The starting design was a nanobody that sat against the C-terminal region of a HAD hydrolase-like protein from Clostridium thailandense, making most of its contacts through CDR3. All structures and binding effects described here were predicted by computation, and none was measured. Residues are numbered sequentially along each chain, not by an antibody scheme.

Target sequence: MRGVIFNFNGTLFNDFDKYEKTWRMFSKKELNHDMSNDELETCRQLCRSYRLNFRLTSGAVWLFNDLKDRNIPRTITTISPRSTVNFYFENFHLDKWFEIEKIIYDDSIILRKPNSNFYLRAAQAINMPPEDCIIFESTLSGIISAYNAGIGKVIAIAPRNHQLIFEQMKEVYDVIANFHEFDRMLLRE

Starting nanobody: QVQLVESGGGLVQAGDSLRVSCAGSGFIFEKFNLGWFRQAPGKEREFVASITRDGSINYADSVRGRFTISRDNAESMMYLQMNSLKPEDTAVYYCAAGMNTGLNPTLESAYRYWGQGTQVTVSS

Structure prediction before any mutation:
Amino acid sequence: MRGVIFNFNGTLFNDFDKYEKTWRMFSKKELNHDMSNDELETCRQLCRSYRLNFRLTSGAVWLFNDLKDRNIPRTITTISPRSTVNFYFENFHLDKWFEIEKIIYDDSIILRKPNSNFYLRAAQAINMPPEDCIIFESTLSGIISAYNAGIGKVIAIAPRNHQLIFEQMKEVYDVIANFHEFDRMLLRE
Amino acid sequence: QVQLVESGGGLVQAGDSLRVSCAGSGFIFEKFNLGWFRQAPGKEREFVASITRDGSINYADSVRGRFTISRDNAESMMYLQMNSLKPEDTAVYYCAAGMNTGLNPTLESAYRYWGQGTQVTVSS
């Protein structure tokens, strides 16, 4: 396995419910290429109010560094608007590890269902066969869609006390609570 | 409901062999790492053996060479063949299951599901 795909919300960040206010505020403002200074400051103030919400999932930076050091192709899939992605790239310095132009945005609203092509586009963006990719996902619909797209290994991320449903899914290769629990041996194949 | 049920415990004499079994139900057995732990009276529960979903096997030093762990995914069974039993092997033996392949399989924290245990008693 030689390509890695990260779902953005719920996978890279450990408290999606507290991010909802921030997301709703950005989603109401249309996609724009540059957020106004007022919009950025409002988001910064909300992020400071929910500072535990704006942390990367434990082990993420260590995994990102390992992937970069080993030259493993990687990208992010997201349901977030571009303005939200831009904010998070700035806040977490994600450009150290990811190319923002290769981020794959979910167009499932247009299709009115989870879209397996979304995950195929992610594999294509990093020039990897889907069967050679590992994806980290946190939602039932995203896991099923990634599996149906032929992504080689689908790893569910959930707190330990919320892992039961994922452990029962044929689509799930492994379940982790954070990236320190990811089996790095999977990267050798 | 996930269930793990041990069987095959009993009273044997030192030097004898005994095979304990663990039946799993309510989960996709082949996706889980499996382990045996034991607890002697008055002691902390300790690791005995593990077999991961990928077939990697670990043994505690005190049982290496005498015990053999195995699994049968088609029957949803795990086994522990215990040879050359010693009085020090007297304990309640627990089977355990956990899915995460990145956790250390020799630690209790790697396992979410536990059986009720089966008593093994080795008399001198």

In CDR1, I28 and K31 lay against target K170, and K31 hydrogen-bonded to the backbone of target K170 and V172. R53 in CDR2 met target Y173. In CDR3, M99 covered target E167, V172 and Y173, while N100, T101 and L103 ran along the target's strand residues D174 and V175 and its acidic loop residues E181 and D183. Binder R112 and Y113 faced the target helix bearing Q163, L164 and E167.

The first mutant, S56T in CDR2, was predicted to be neutral. Neither serine nor threonine kept in steady contact with the target. Elsewhere, binder Y113 settled against target E167 and binder N100 lost its hydrogen bond to target E181. The starting design remained the running best.

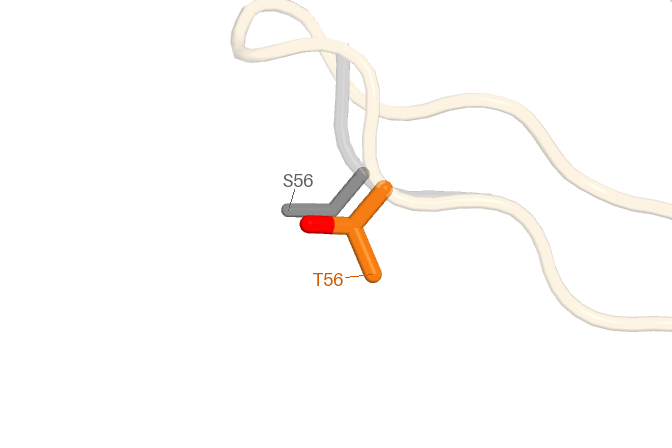
Binder S56T, with the old side chain in gray and the new in orange; target residues, blue in the close-ups, are too distant to appear here. Dashes in these pictures mark polar contacts in a single prediction; the text counts only contacts that most of the models share.

Pairing D54G with S56T also left the ranking about the same, and neither change was kept. These CDR2 positions had no lasting target contact before or after, which probably explains why removing the aspartate's charge mattered little.

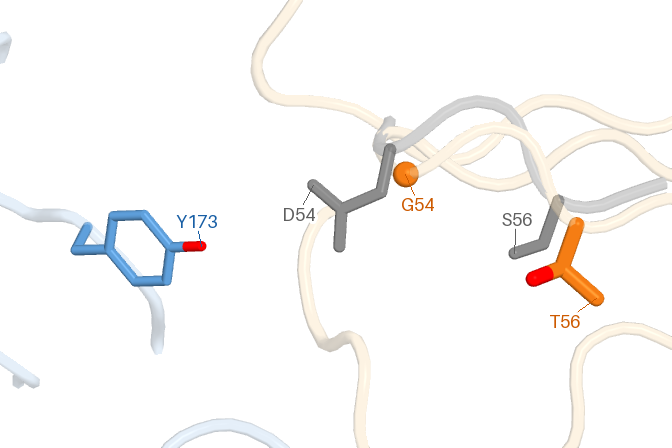
Binder D54G and S56T, with target Y173.

The CDR3 double mutant S109R and Y113F ranked better and became the running best. Where S109 had only grazed target R160, R109 hydrogen-bonded to it through its own backbone and formed a salt bridge with target E181. F113 gave up the tyrosine's hydrogen bond to target E167 but rested against both that residue and target L164.

Binder N100 traded its bond to the side chain of target E181 for bonds to that residue's backbone and to target D174. The backbone of binder G26 gained a hydrogen bond to target Q168, and binder R112 lost one to target Q163. A positive charge beside the acidic loop plausibly helped, but neither change was tested alone.

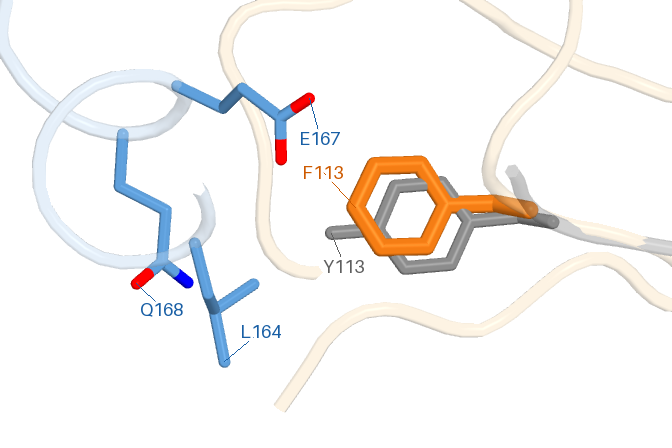
Binder Y113F, with target L164, E167 and Q168.

R53F, in CDR2, ranked far worse than the running best. The arginine had lain against target Y173 and hydrogen-bonded to its backbone, whereas the mutant could not be placed on the target with confidence. Phenylalanine offers a packing surface but no donor for a backbone carbonyl, which may be what this site required.

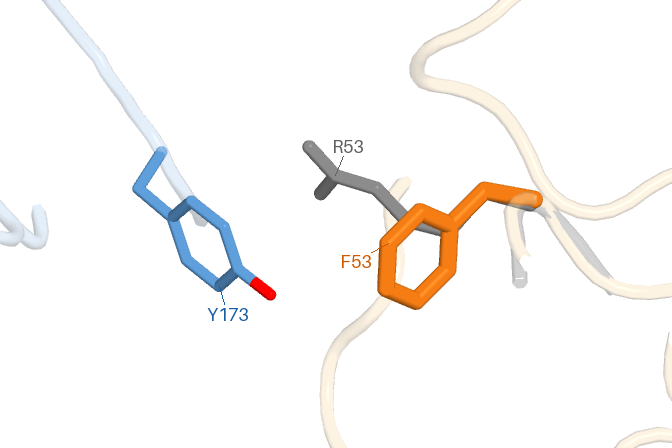
Binder R53F laid onto the earlier design's pose, with target Y173.

For R112I, in CDR3, the predicted effect was strongly negative. R112 had formed a salt bridge with target E167, hydrogen-bonded to the backbone of target R160 and pressed against both. No reliable binding arrangement emerged with isoleucine, probably because it lacks the reach, charge and donors to span those residues.

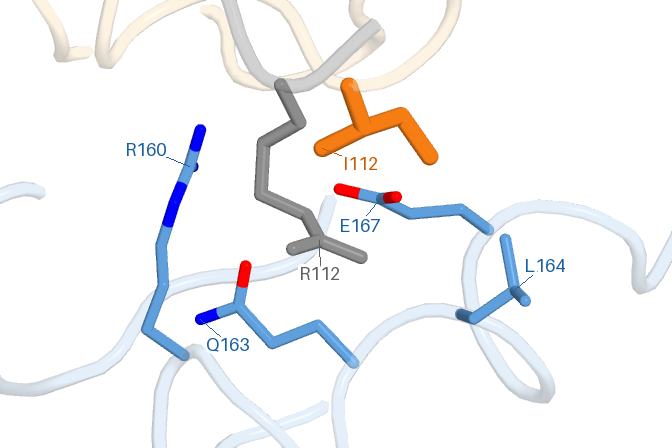
Binder R112I, with target R160, Q163, L164 and E167.

R53L was predicted to be strongly deleterious. Like phenylalanine, leucine left the nanobody's placement uncertain and had no side-chain donor for the backbone of target Y173. Together, the two mutants suggested that hydrophobic contact, whether aromatic or aliphatic, could not stand in for the arginine.

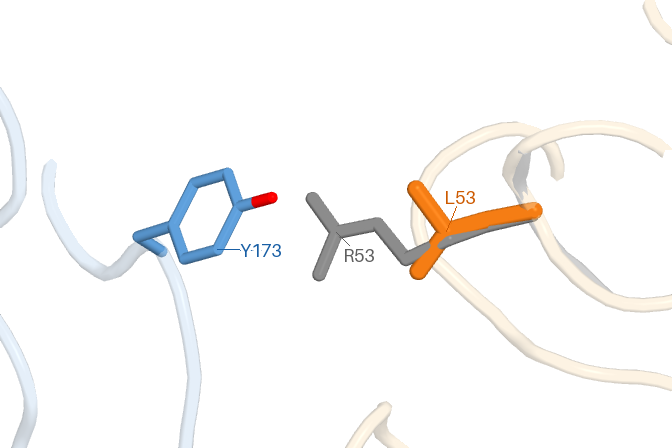
Binder R53L superimposed on the earlier design's pose, beside target Y173.

Combining F32I in CDR1 with L103M in CDR3 gave a mutant that ranked worse. F32 had leaned on target E167, and the smaller isoleucine made no steady contact, while M103 still lay against target E181 as leucine had. Binder M99 picked up contact with target D174, and binder R112 with target Q163, but the salt bridge from binder R109 to target E181 disappeared. Either change could have been responsible.

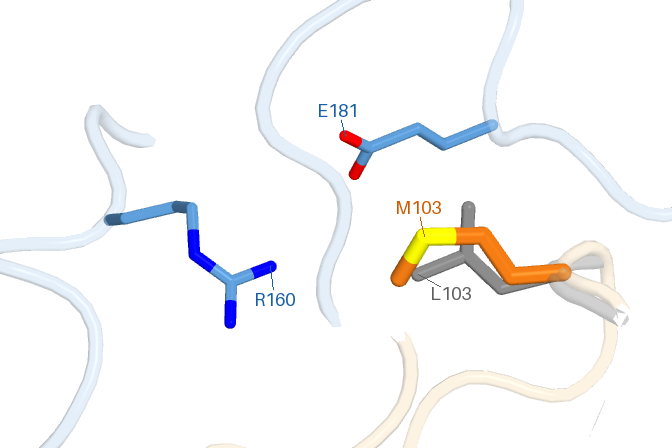
Binder L103M, with target R160 and E181.

G102T, in CDR3, had a large negative predicted effect. Glycine had only brushed target D174, E181 and D183, while threonine pressed against the latter two and hydrogen-bonded to the backbone of target E181. Binder R112 also regained its bond to target Q163. However, the backbones of binder T101 and G26 lost their bonds to target D174 and Q168, respectively, and binder M99 left target Y173. The loop may have needed glycine's small size or flexibility to seat its neighbours.

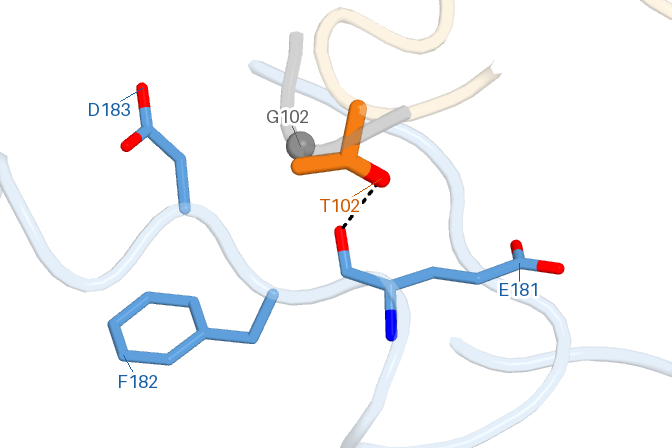
Binder G102T, with target E181, F182 and D183.

N100S, in the same loop, ranked worse. Asparagine had hydrogen-bonded to target D174 and the backbone of target V175 and E181, all of which serine, apparently too small, scarcely reached. The salt bridge from binder R109 to target E181 was among the other losses.

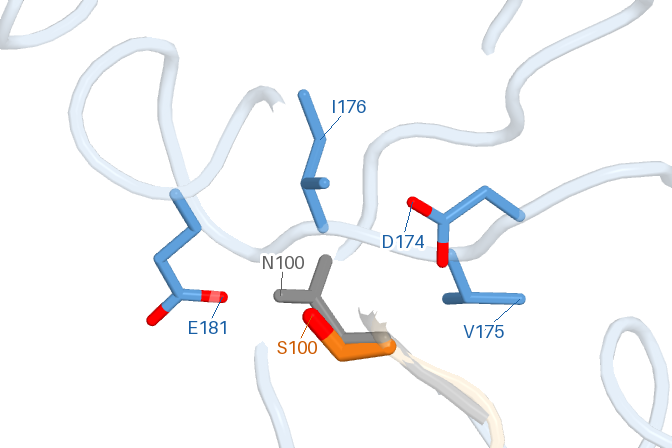
Binder N100S, with target D174, V175, I176 and E181.

The CDR3 change N104D was predicted to be neutral and was not carried forward. Neither residue steadily touched the target, which may be why an added negative charge was tolerated despite the acidic site. The only new contact was between binder M99 and target D174.

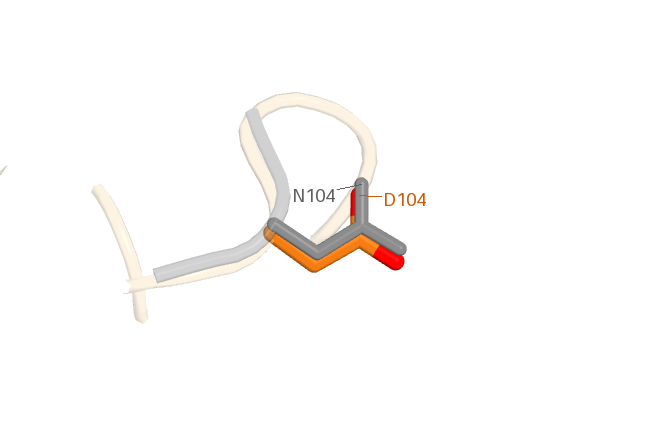
Binder N104D, with no target residue near enough to be drawn.

With N100T, the predicted effect was positive, and the change joined S109R and Y113F in the running best. Threonine kept the hydrogen bond to the backbone of target V175 and exchanged asparagine's other bonds for close packing against target V175, I176 and E181. Binder M99 shifted from target Y173 to target V175, and binder R112 came against target Q163. Since serine also has a hydroxyl yet ranked worse, threonine's extra methyl group likely supplied the better fit.

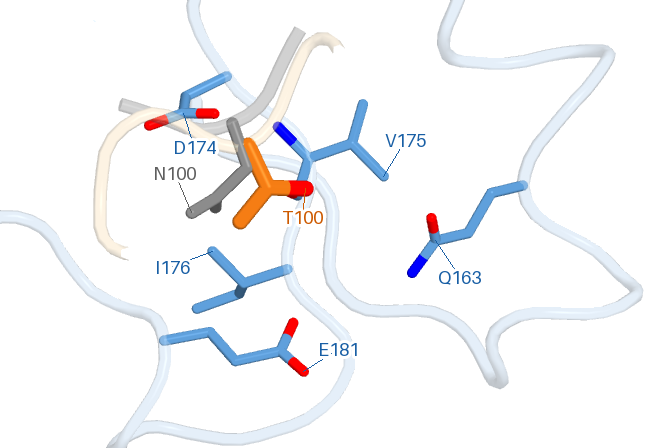
Binder N100T, with target Q163, D174, V175, I176 and E181.

T100S together with L103G ranked far worse than this new running best, and yielded no dependable model of the complex. These CDR3 changes removed threonine's methyl group and the leucine side chain that had covered target E181. Lost packing was a likely cause, although the share of each change was unknown.

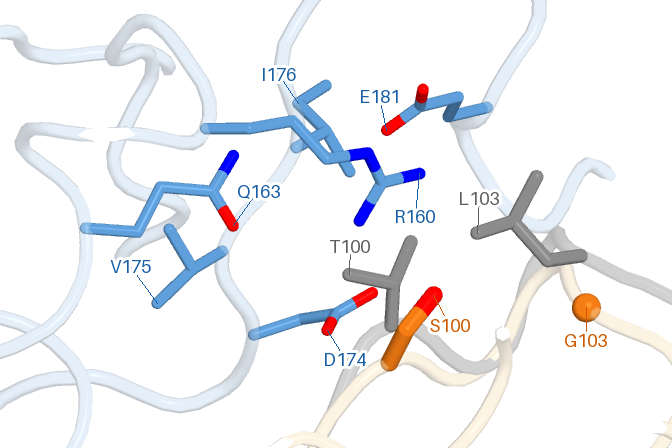
Binder T100S and L103G, with target residues including V175, I176 and E181.

At the same positions, T100R with L103K was predicted to be highly deleterious. The contacts of T100 and L103 around target V175, I176 and E181 gave way to an uncertain placement. Positive charges might seem suited to this acidic patch, but arginine may have been too large for the threonine's space, or lysine a poor substitute for leucine's packing.

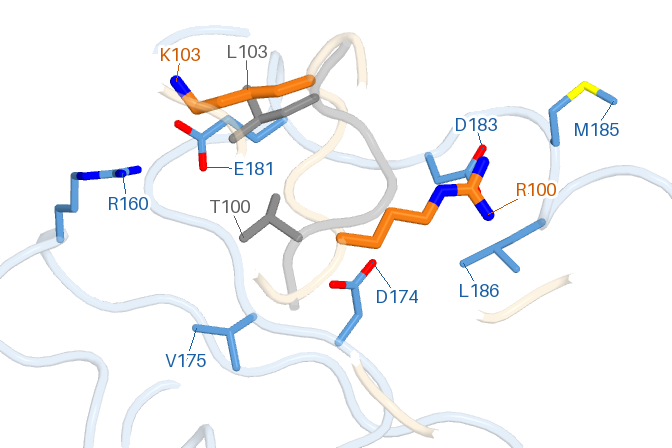
Binder T100R and L103K laid onto the earlier design's pose, with target residues including D174, V175, E181 and D183.

The mutant carrying K31V in CDR1 and M99F in CDR3 ranked much worse. K31 had hydrogen-bonded to the backbone of target M169, K170 and V172, and M99 had stretched across target E167, V172, D174 and V175. The mutant found no convincing position on the target. Valine cannot donate those bonds, and a rigid ring may not fit where flexible methionine did, but the two effects were not separated.

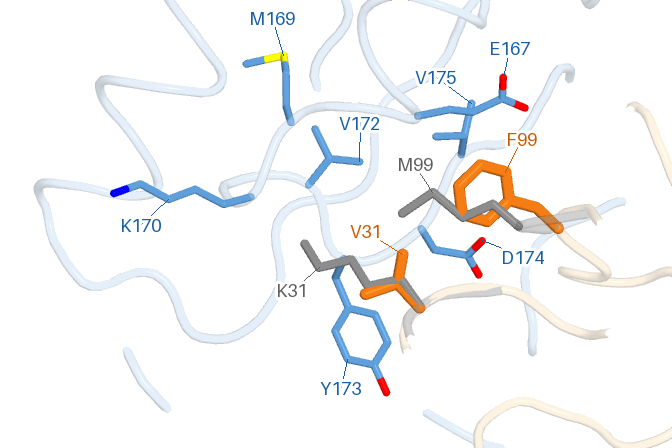
Binder K31V and M99F overlaid on the earlier design's pose, with target residues including E167, M169, K170, V172, D174 and V175.

For Y111R, in CDR3, the predicted effect was strongly negative. The tyrosine's backbone had hydrogen-bonded to target R160, whereas arginine held no steady contact. Binder K31, M99 and T100 also lost contacts with target M169, V175 and I176, respectively. Repulsion from target R160 or an altered loop shape was possible, but the contacts alone did not explain so large an effect.

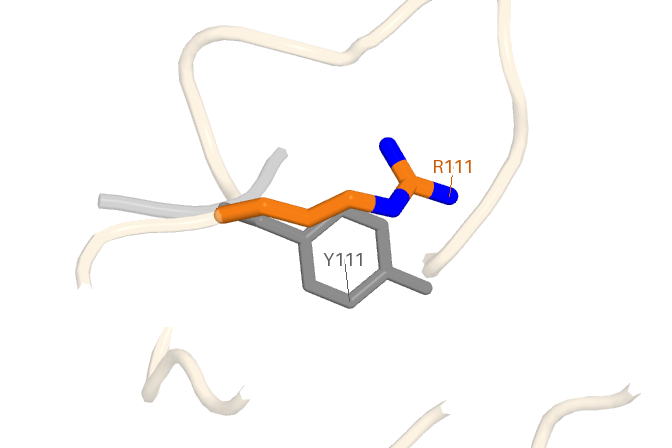
Binder Y111R, with no target residue close enough to be shown.

The best design overall carried N100T, S109R and Y113F. It ranked far better than the starting design, and its interface was predicted with confidence.

Final nanobody: QVQLVESGGGLVQAGDSLRVSCAGSGFIFEKFNLGWFRQAPGKEREFVASITRDGSINYADSVRGRFTISRDNAESMMYLQMNSLKPEDTAVYYCAAGMTTGLNPTLERAYRFWGQGTQVTVSS

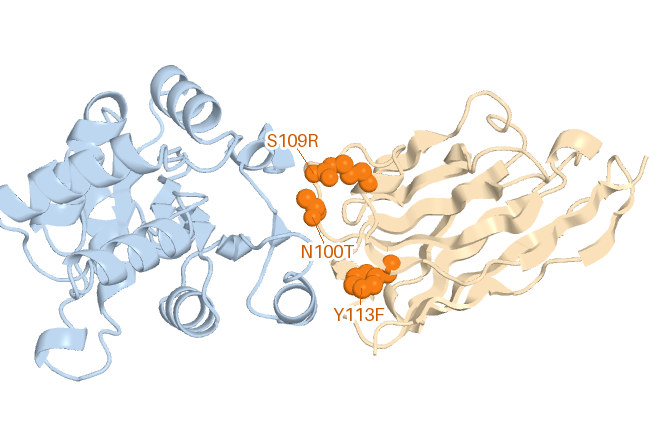
The whole final complex, with the target in pale blue, the binder in pale orange and the side chains that differ from the start as orange spheres.

Against this target, the predictions favored a binder that hydrogen-bonded to exposed backbone, paired arginines with glutamates and fitted closely along the strand. CDR3 carried most of the interface. It did best with threonine at position 100 against target V175 and I176, glycine at 102, tyrosine at 111, and arginine at 112 between target R160 and E167. Binder R109, facing target E181, and binder F113, on the target helix, were favored as a pair. In CDR2, arginine was preferred at 53, beside the backbone of target Y173.

The predictions also supported keeping the binder's K31 as a donor to the target backbone and its F32, M99 and L103 for packing, though these were changed only in pairs. They disfavored hydrophobic replacements for binder R53 or R112, serine at 100, threonine at 102, and positive charges added at 111 or at 100 and 103 together. Changes at binder positions 54, 56 and 104, which lacked steady target contact, brought no predicted gain.